# Side-chain recognition between a minibinder and a Pedobacter MarR regulator

The target was a MarR family winged helix-turn-helix transcriptional regulator from Pedobacter.

Target sequence: MSNRTSPSIGYVIGTTRRLILKVLGAAFVKHNIPITIEQYIFLHGLRNMEGDVTQQDMANHTCKDKSAVLRTIDILEKQELVKRSQVAGDRRKNTISATGKCDQLFDKILQIEEGIFKALTEEISDADYETTLRVLGQIQQNANTLQSSK

Starting binder sequence: SRRSRYAFFLRRMNRYARRKAAAGELDTPRQRRRFKFFVAFVAWLHYGDNGEDAYQLFVEEFF

Folding the sequences together gives this model.
């Protein structure tokens, strides 16, 4: 049963975020993207890291335990989206890197993300969209001011 | 550096934007404005709270 008054801004923000991510996840399935959004974010993080990246580096970056990171890497390696390379002179240490197949997947995902963004913003005027951003931005600025007040 | 943290995103988004421009999809102010909204959306999906930095860097470099 809906409230006759406007819903709270907190509820709207939280629910909108959840629905956007749910719709994007469904779009990955619909378009036969062979990874989850969590795995996609993992790959994106990997591609943004500089130098030789180890499993421990990814665990530190993602704030996840090493066993969860290793399982993710195993899954992605079986799909040829990442590869392991042995560090010269250290047989126990591997670096991980994204493959060219991963980069092609990112291009396809950008097209899907654009389609979803267009659908999510259908019948929303540019003015309404910009006003929404301005109002939320002001709330964020006010929140930041409160955090830095002493 | 600030740019190096987002280098992959910037490189790929610039490539995508150049393809859109070549297809005539960034010719009008409204098309460019709508594309910026989309880039900000993607930056958020990829970086969460840090997405604003990635977005602003893209806008400064491409536009």

All structures here were predicted, and every judgment of binding came from computed assessments of their interfaces, not from measurement.

## Aromatic side chains on the two helices

The replacement F9V, in the binder's first helix, ranked far worse than the starting design. F9 had only grazed target H44 and N48, and valine made no lasting contact. Binder M13 gained contact with target L110, but binder F8 and Y47 lost their packing against target H44, and binder H46 its packing against target Y40. The large ring may have mattered mainly as a support for neighboring side chains.

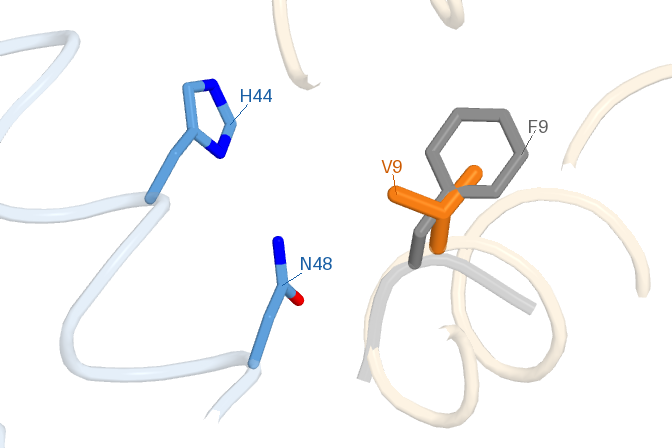
F9V beside target H44 and N48, with the old side chain in gray, the new one in orange and target residues in blue. Here and below, any dashes link polar atoms that lie close in one sampled model; some don't hold up in repeat predictions, and the text doesn't count them.

W44H, in the second helix, gave a poorer predicted binder. The tryptophan had rested against target R17 and I20, whereas histidine kept no consistent contact. A smaller, more polar ring was probably unable to cover the isoleucine and the hydrocarbon stem of the arginine.

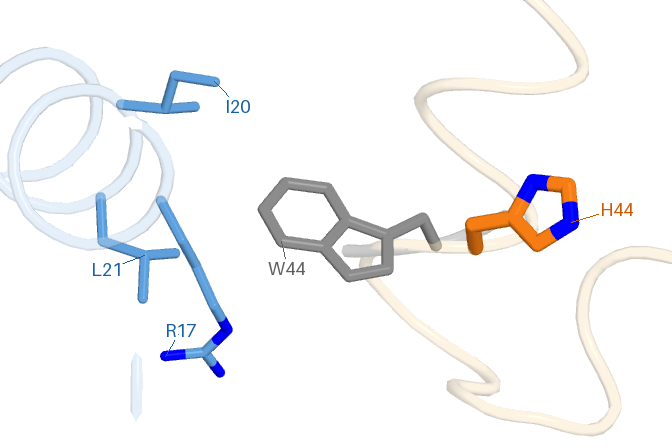
W44H with target R17, I20 and L21.

Predicted affinity was much lower with F38Y, also in the second helix. Tyrosine preserved the phenylalanine's contacts with target E113, E114 and F117 and added a hydrogen bond to the backbone of target L110. However, packing was lost between binder V42 and target L110, binder F8 and target N48, and binder H46 and target Y40. Accommodating the hydroxyl may have cost more in fit than the new bond returned.

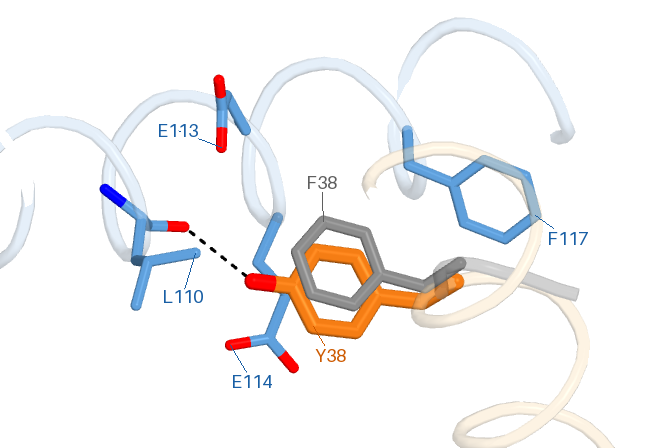
F38Y among target L110, E113, E114 and F117.

## The patch around target Y40 and H44

The F8M variant was expected to be a weaker binder. From the first helix, F8 had lain against target H44, R47, N48 and F106, while methionine merely brushed R47. Binder H46 also lost its hold on target Y40. Hydrophobic character alone seemed insufficient here, since a flexible chain did not reproduce the broad face of the ring.

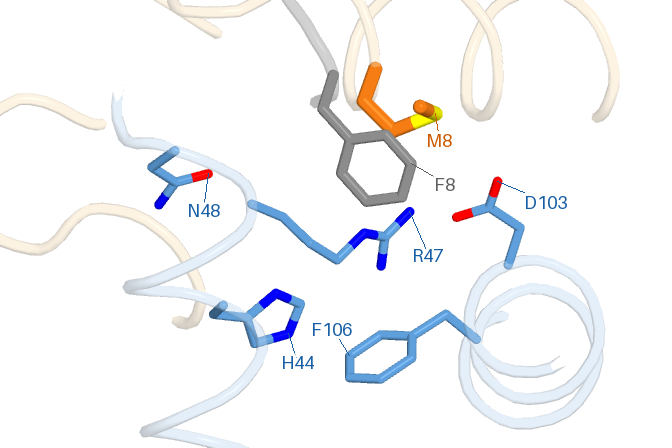
F8M with target H44, R47, N48, D103 and F106.

F8Q, at the same position, ranked worse than the parent sequence. Glutamine lay against target R47 and hydrogen-bonded to its backbone, but did not engage target H44, N48 or F106. Binder H46 and Y47 lost packing as well. Together with the methionine result, this suggested that the site rewarded an aromatic surface spanning the patch.

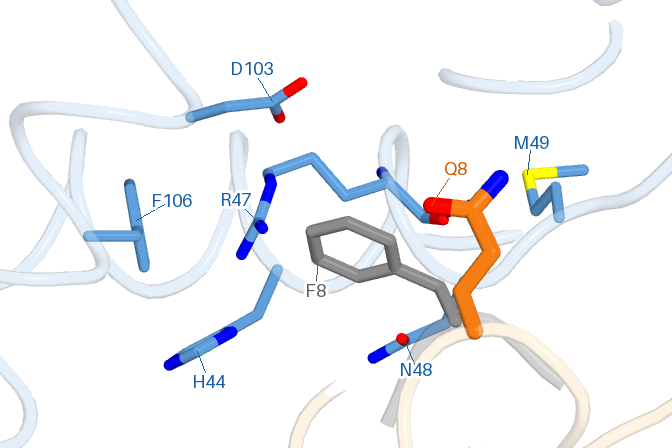
F8Q with target H44, R47, N48, M49, D103 and F106.

With H46Q, in the second helix, predicted affinity was about the same. Histidine had hydrogen-bonded to target Y40, H44 and E113 and nestled against Y40 and H44. Glutamine retained the bond to Y40 and the packing with H44. Elsewhere, contacts were gained near target D107 and L110 and lost at target H44 and N48. The histidine's full network appeared dispensable, and the parent sequence was kept.

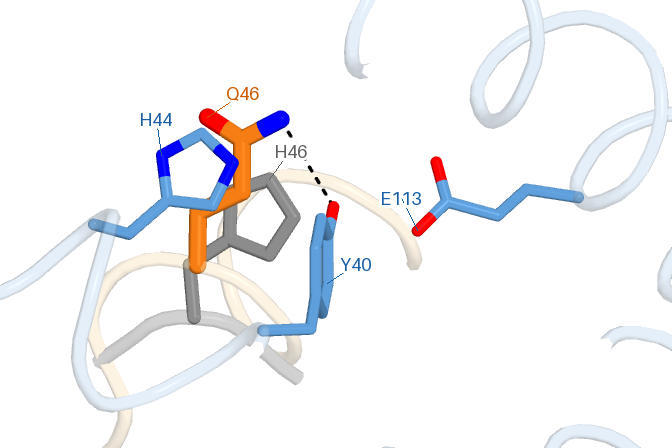
H46Q beside target Y40, H44 and E113.

The neighboring replacement L45F left the ranking essentially unchanged. Leucine had touched target L24 and E113, and phenylalanine reached further, adding target L21, I37 and Y40. There was evidently room for a ring in the model, though the contacts did not explain why filling it brought no advantage. Leucine stayed.

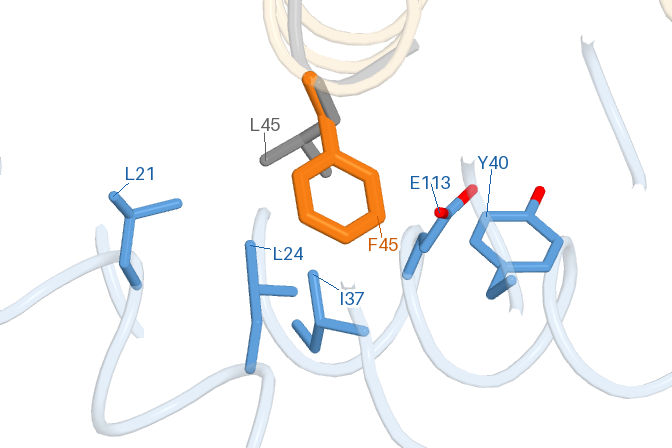
L45F among target L21, L24, I37, Y40 and E113.

## The first helix along target L110 and E114

K20R lowered the predicted affinity. Lysine and arginine each formed a salt bridge with target E114, and each sat near the like charge of target K118, so the local contacts offered no explanation. Further off, binder M13 gained contact with target L110, but binder F8 lost target H44 and N48, and binder H46 its packing against target Y40. The bulkier charged group may have shifted how the binder sat.

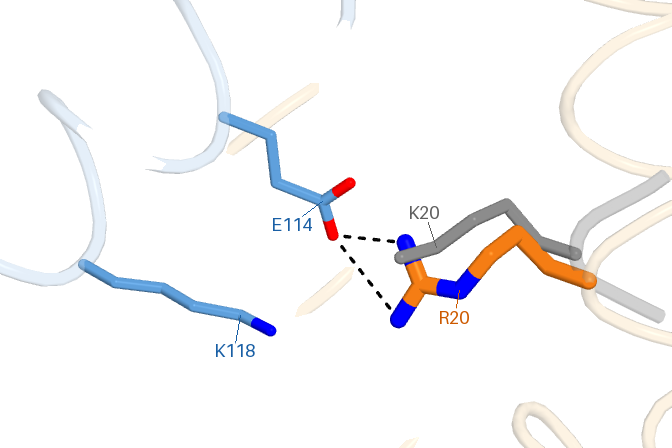
K20R near target E114 and K118.

The M13A variant was a poorer predicted binder than the parent sequence. Methionine had been in marginal contact with target L110, and alanine had no persistent partner. So slight a loss hardly accounted for the result, although the longer side chain may have filled space at the edge of the interface or supported the binder's own fold.

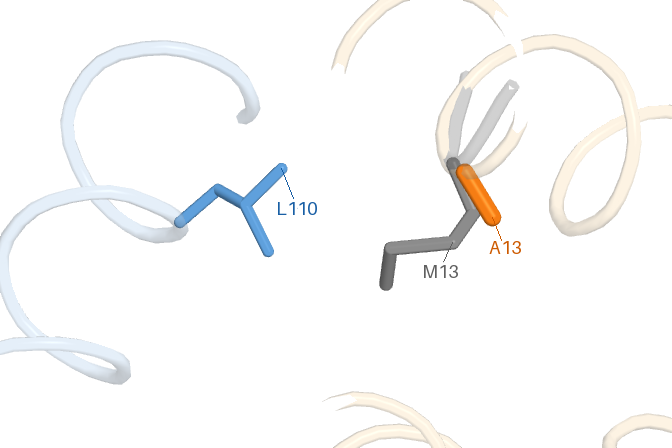
M13A beside target L110.

## The surface around target F117

F37W, in the second helix, ranked better and became the new parent sequence. Tryptophan met the same target residues as phenylalanine had: F117, D126, Y129 and E130. Binder R33 also gained a salt bridge with target E130. The larger ring plausibly covered this aromatic and acidic surface more fully, and the added charge pair may have contributed.

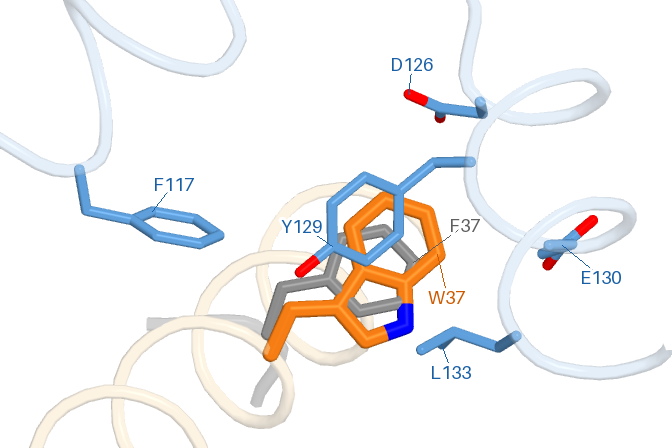
F37W with target F117, D126, Y129, E130 and L133.

Made on the W37 parent, F38Y was expected to bind more weakly. Tyrosine again hydrogen-bonded to the backbone of target L110, but neither it nor binder V42 kept the parent's packing against that leucine. A new hydrogen bond from binder Y47 to target H44 did not compensate. The recurrence suggested that a hydroxyl was poorly suited to this nonpolar junction.

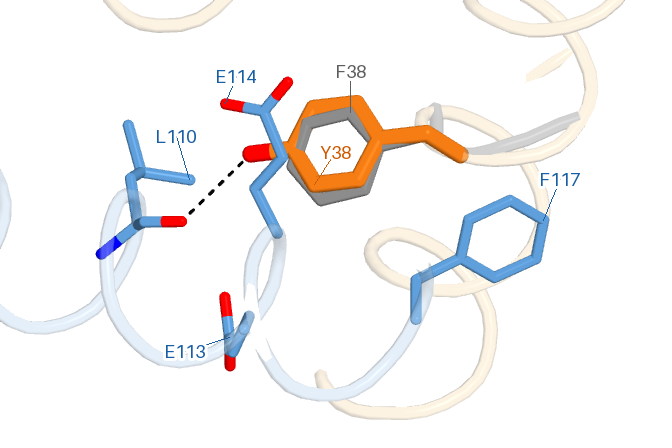
F38Y on the W37 parent, with target L110, E113, E114 and F117.

## From target D103 to E114

R12Q, in the first helix, made little difference to predicted affinity. Arginine had formed a salt bridge with target D107, hydrogen-bonded to the backbone of target D103 and leaned on target F106. Glutamine instead bonded to the F106 backbone and touched target L110, while binder Y47 lost its packing with target H44. The salt bridge thus appeared replaceable.

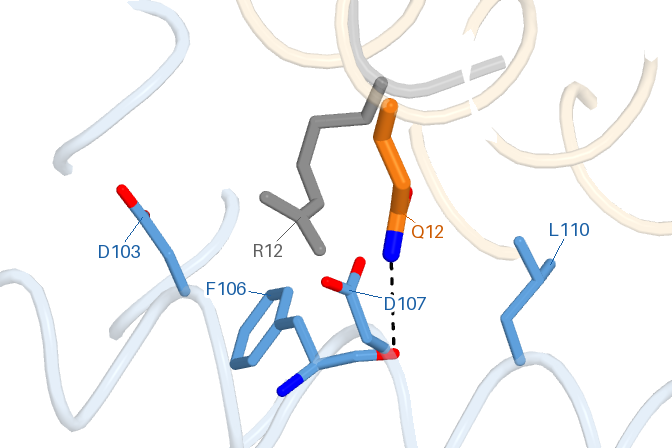
R12Q with target D103, F106, D107 and L110.

The R12L variant ranked about level with the parent sequence. Leucine exchanged the arginine's polar interactions for packing against target F106, D107 and L110. Binder H46 gained interactions with target H44 and F106 but lost some with Y40 and E113, and binder V42 also lost target E113. Charged, polar and nonpolar residues had all served comparably at position 12, and arginine was retained.

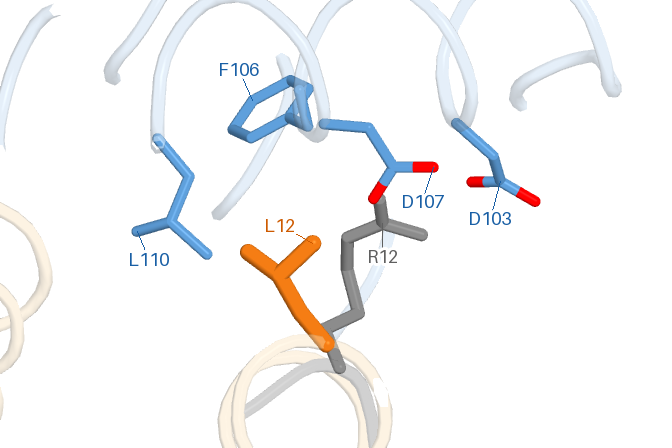
R12L with target D103, F106, D107 and L110.

F38V gave neither a better nor a poorer predicted binder. Valine kept contact with target E114 and F117 but did not reach L110 or E113. Meanwhile binder F41 picked up target I116, and binder W44 picked up target L21. The position seemed to tolerate a smaller nonpolar group more readily than an added hydroxyl. F38 remained in place.

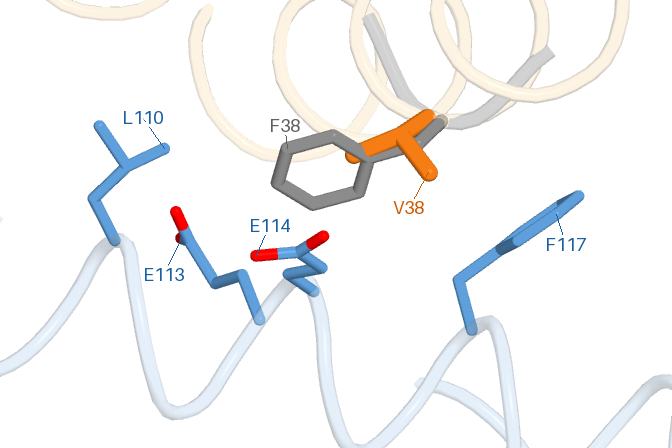
F38V among target L110, E113, E114 and F117.

Predicted affinity was higher with H46R, which joined W37 in the parent sequence. Arginine kept the histidine's hydrogen bond to target Y40 and its packing against Y40 and H44, though not the bond to H44. It also reached target F106 and formed a salt bridge with target E113 where there had been a hydrogen bond. Binder F41 gained contact with target I116. Since neutral glutamine had brought no gain, the likely advantage was a long, positive side chain that could lie along aromatic rings and pair with the glutamate.

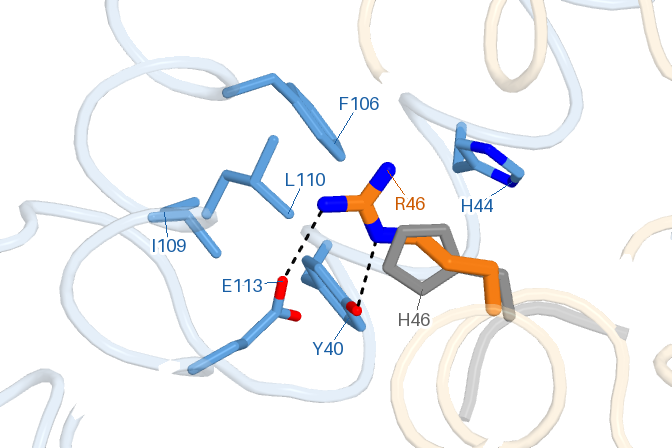
H46R with target Y40, H44, F106, I109, L110 and E113.

V42Y, one turn back along the second helix, ranked worse than this new parent. Valine had fitted against target L110 and E113, but tyrosine kept only L110. Although binder F8 gained target N48 and binder R12 gained target F106, contacts from binder F8, M13 and F41 to target D103, L110 and I116, respectively, disappeared. The ring was probably too bulky for this central position.

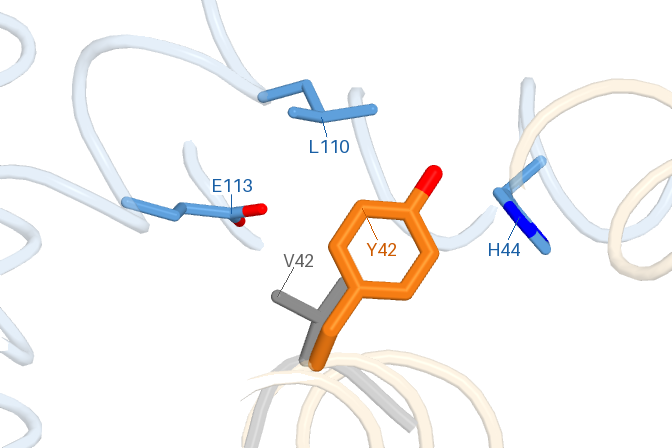
V42Y beside target H44, L110 and E113.

## The loop at target E50 and the central helical face

S4A, near the start of the first helix, was expected to bind about as well as the parent sequence. Serine had touched and hydrogen-bonded to E50 in a target loop, whereas alanine made only glancing contact. A peripheral bond, presumably in competition with water, seemed to contribute little. Serine was kept.

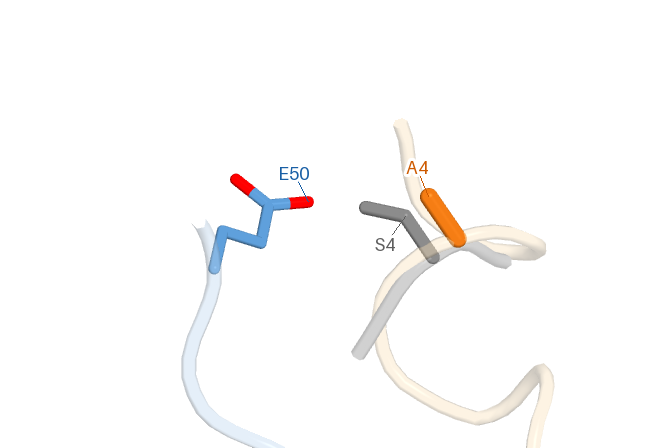
S4A beside target E50.

On the parent carrying W37 and R46, F38V ranked about the same and was not adopted. Valine again held target E114 and F117 while giving up L110 and E113. Binder R46 also lost its hydrogen bond to target Y40 and its contact with target F106. The absence of a penalty suggested that neither those interactions nor the ring at position 38 was essential.

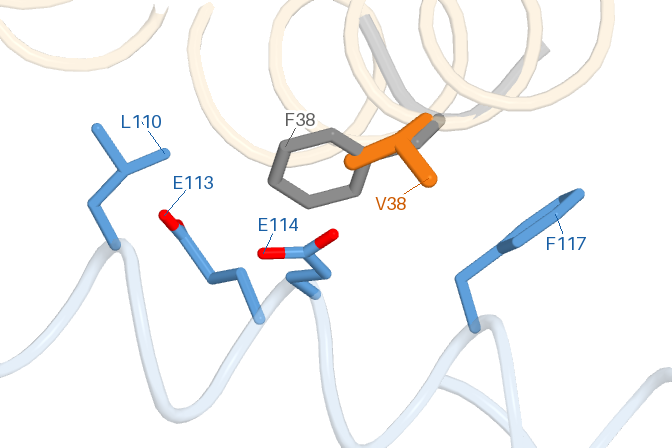
F38V on the W37 and R46 parent, with target L110, E113, E114 and F117.

## The complete interface

The best design carried F37W and H46R. It ranked far better than the starting design, and its interface was predicted with confidence.

Final binder sequence: SRRSRYAFFLRRMNRYARRKAAAGELDTPRQRRRFKWFVAFVAWLRYGDNGEDAYQLFVEEFF

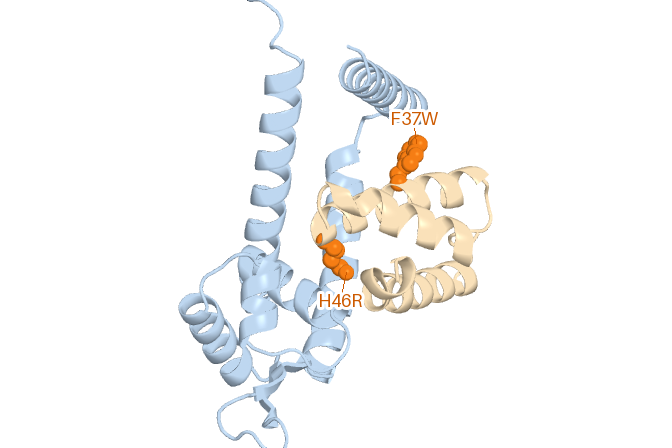
The final complex, with the target in pale blue, the binder in pale orange and the side chains that differ from the start as orange spheres.

The predictions favored large aromatic side chains at separate points on the binder: F8 against target H44, R47 and F106, W44 against target R17 and I20, and W37 against target F117 and Y129. They also favored arginine at binder position 46, among the aromatic rings beside target E113. Between these anchors, compact valine suited position 42, and either phenylalanine or valine suited position 38. Binder Y16 and F41 lay against the target too, but their importance went untested.

Binder positions 4, 12 and 45 accepted the alternatives tried. The predictions argued against tyrosine at 38 or 42, arginine in place of K20, smaller residues at 8 or 44, and trimming F9 or M13 despite their sparse contacts. Overall, they favored broad, well-fitted packing and a well-placed charge over extra hydrogen bonds gained at the expense of that packing.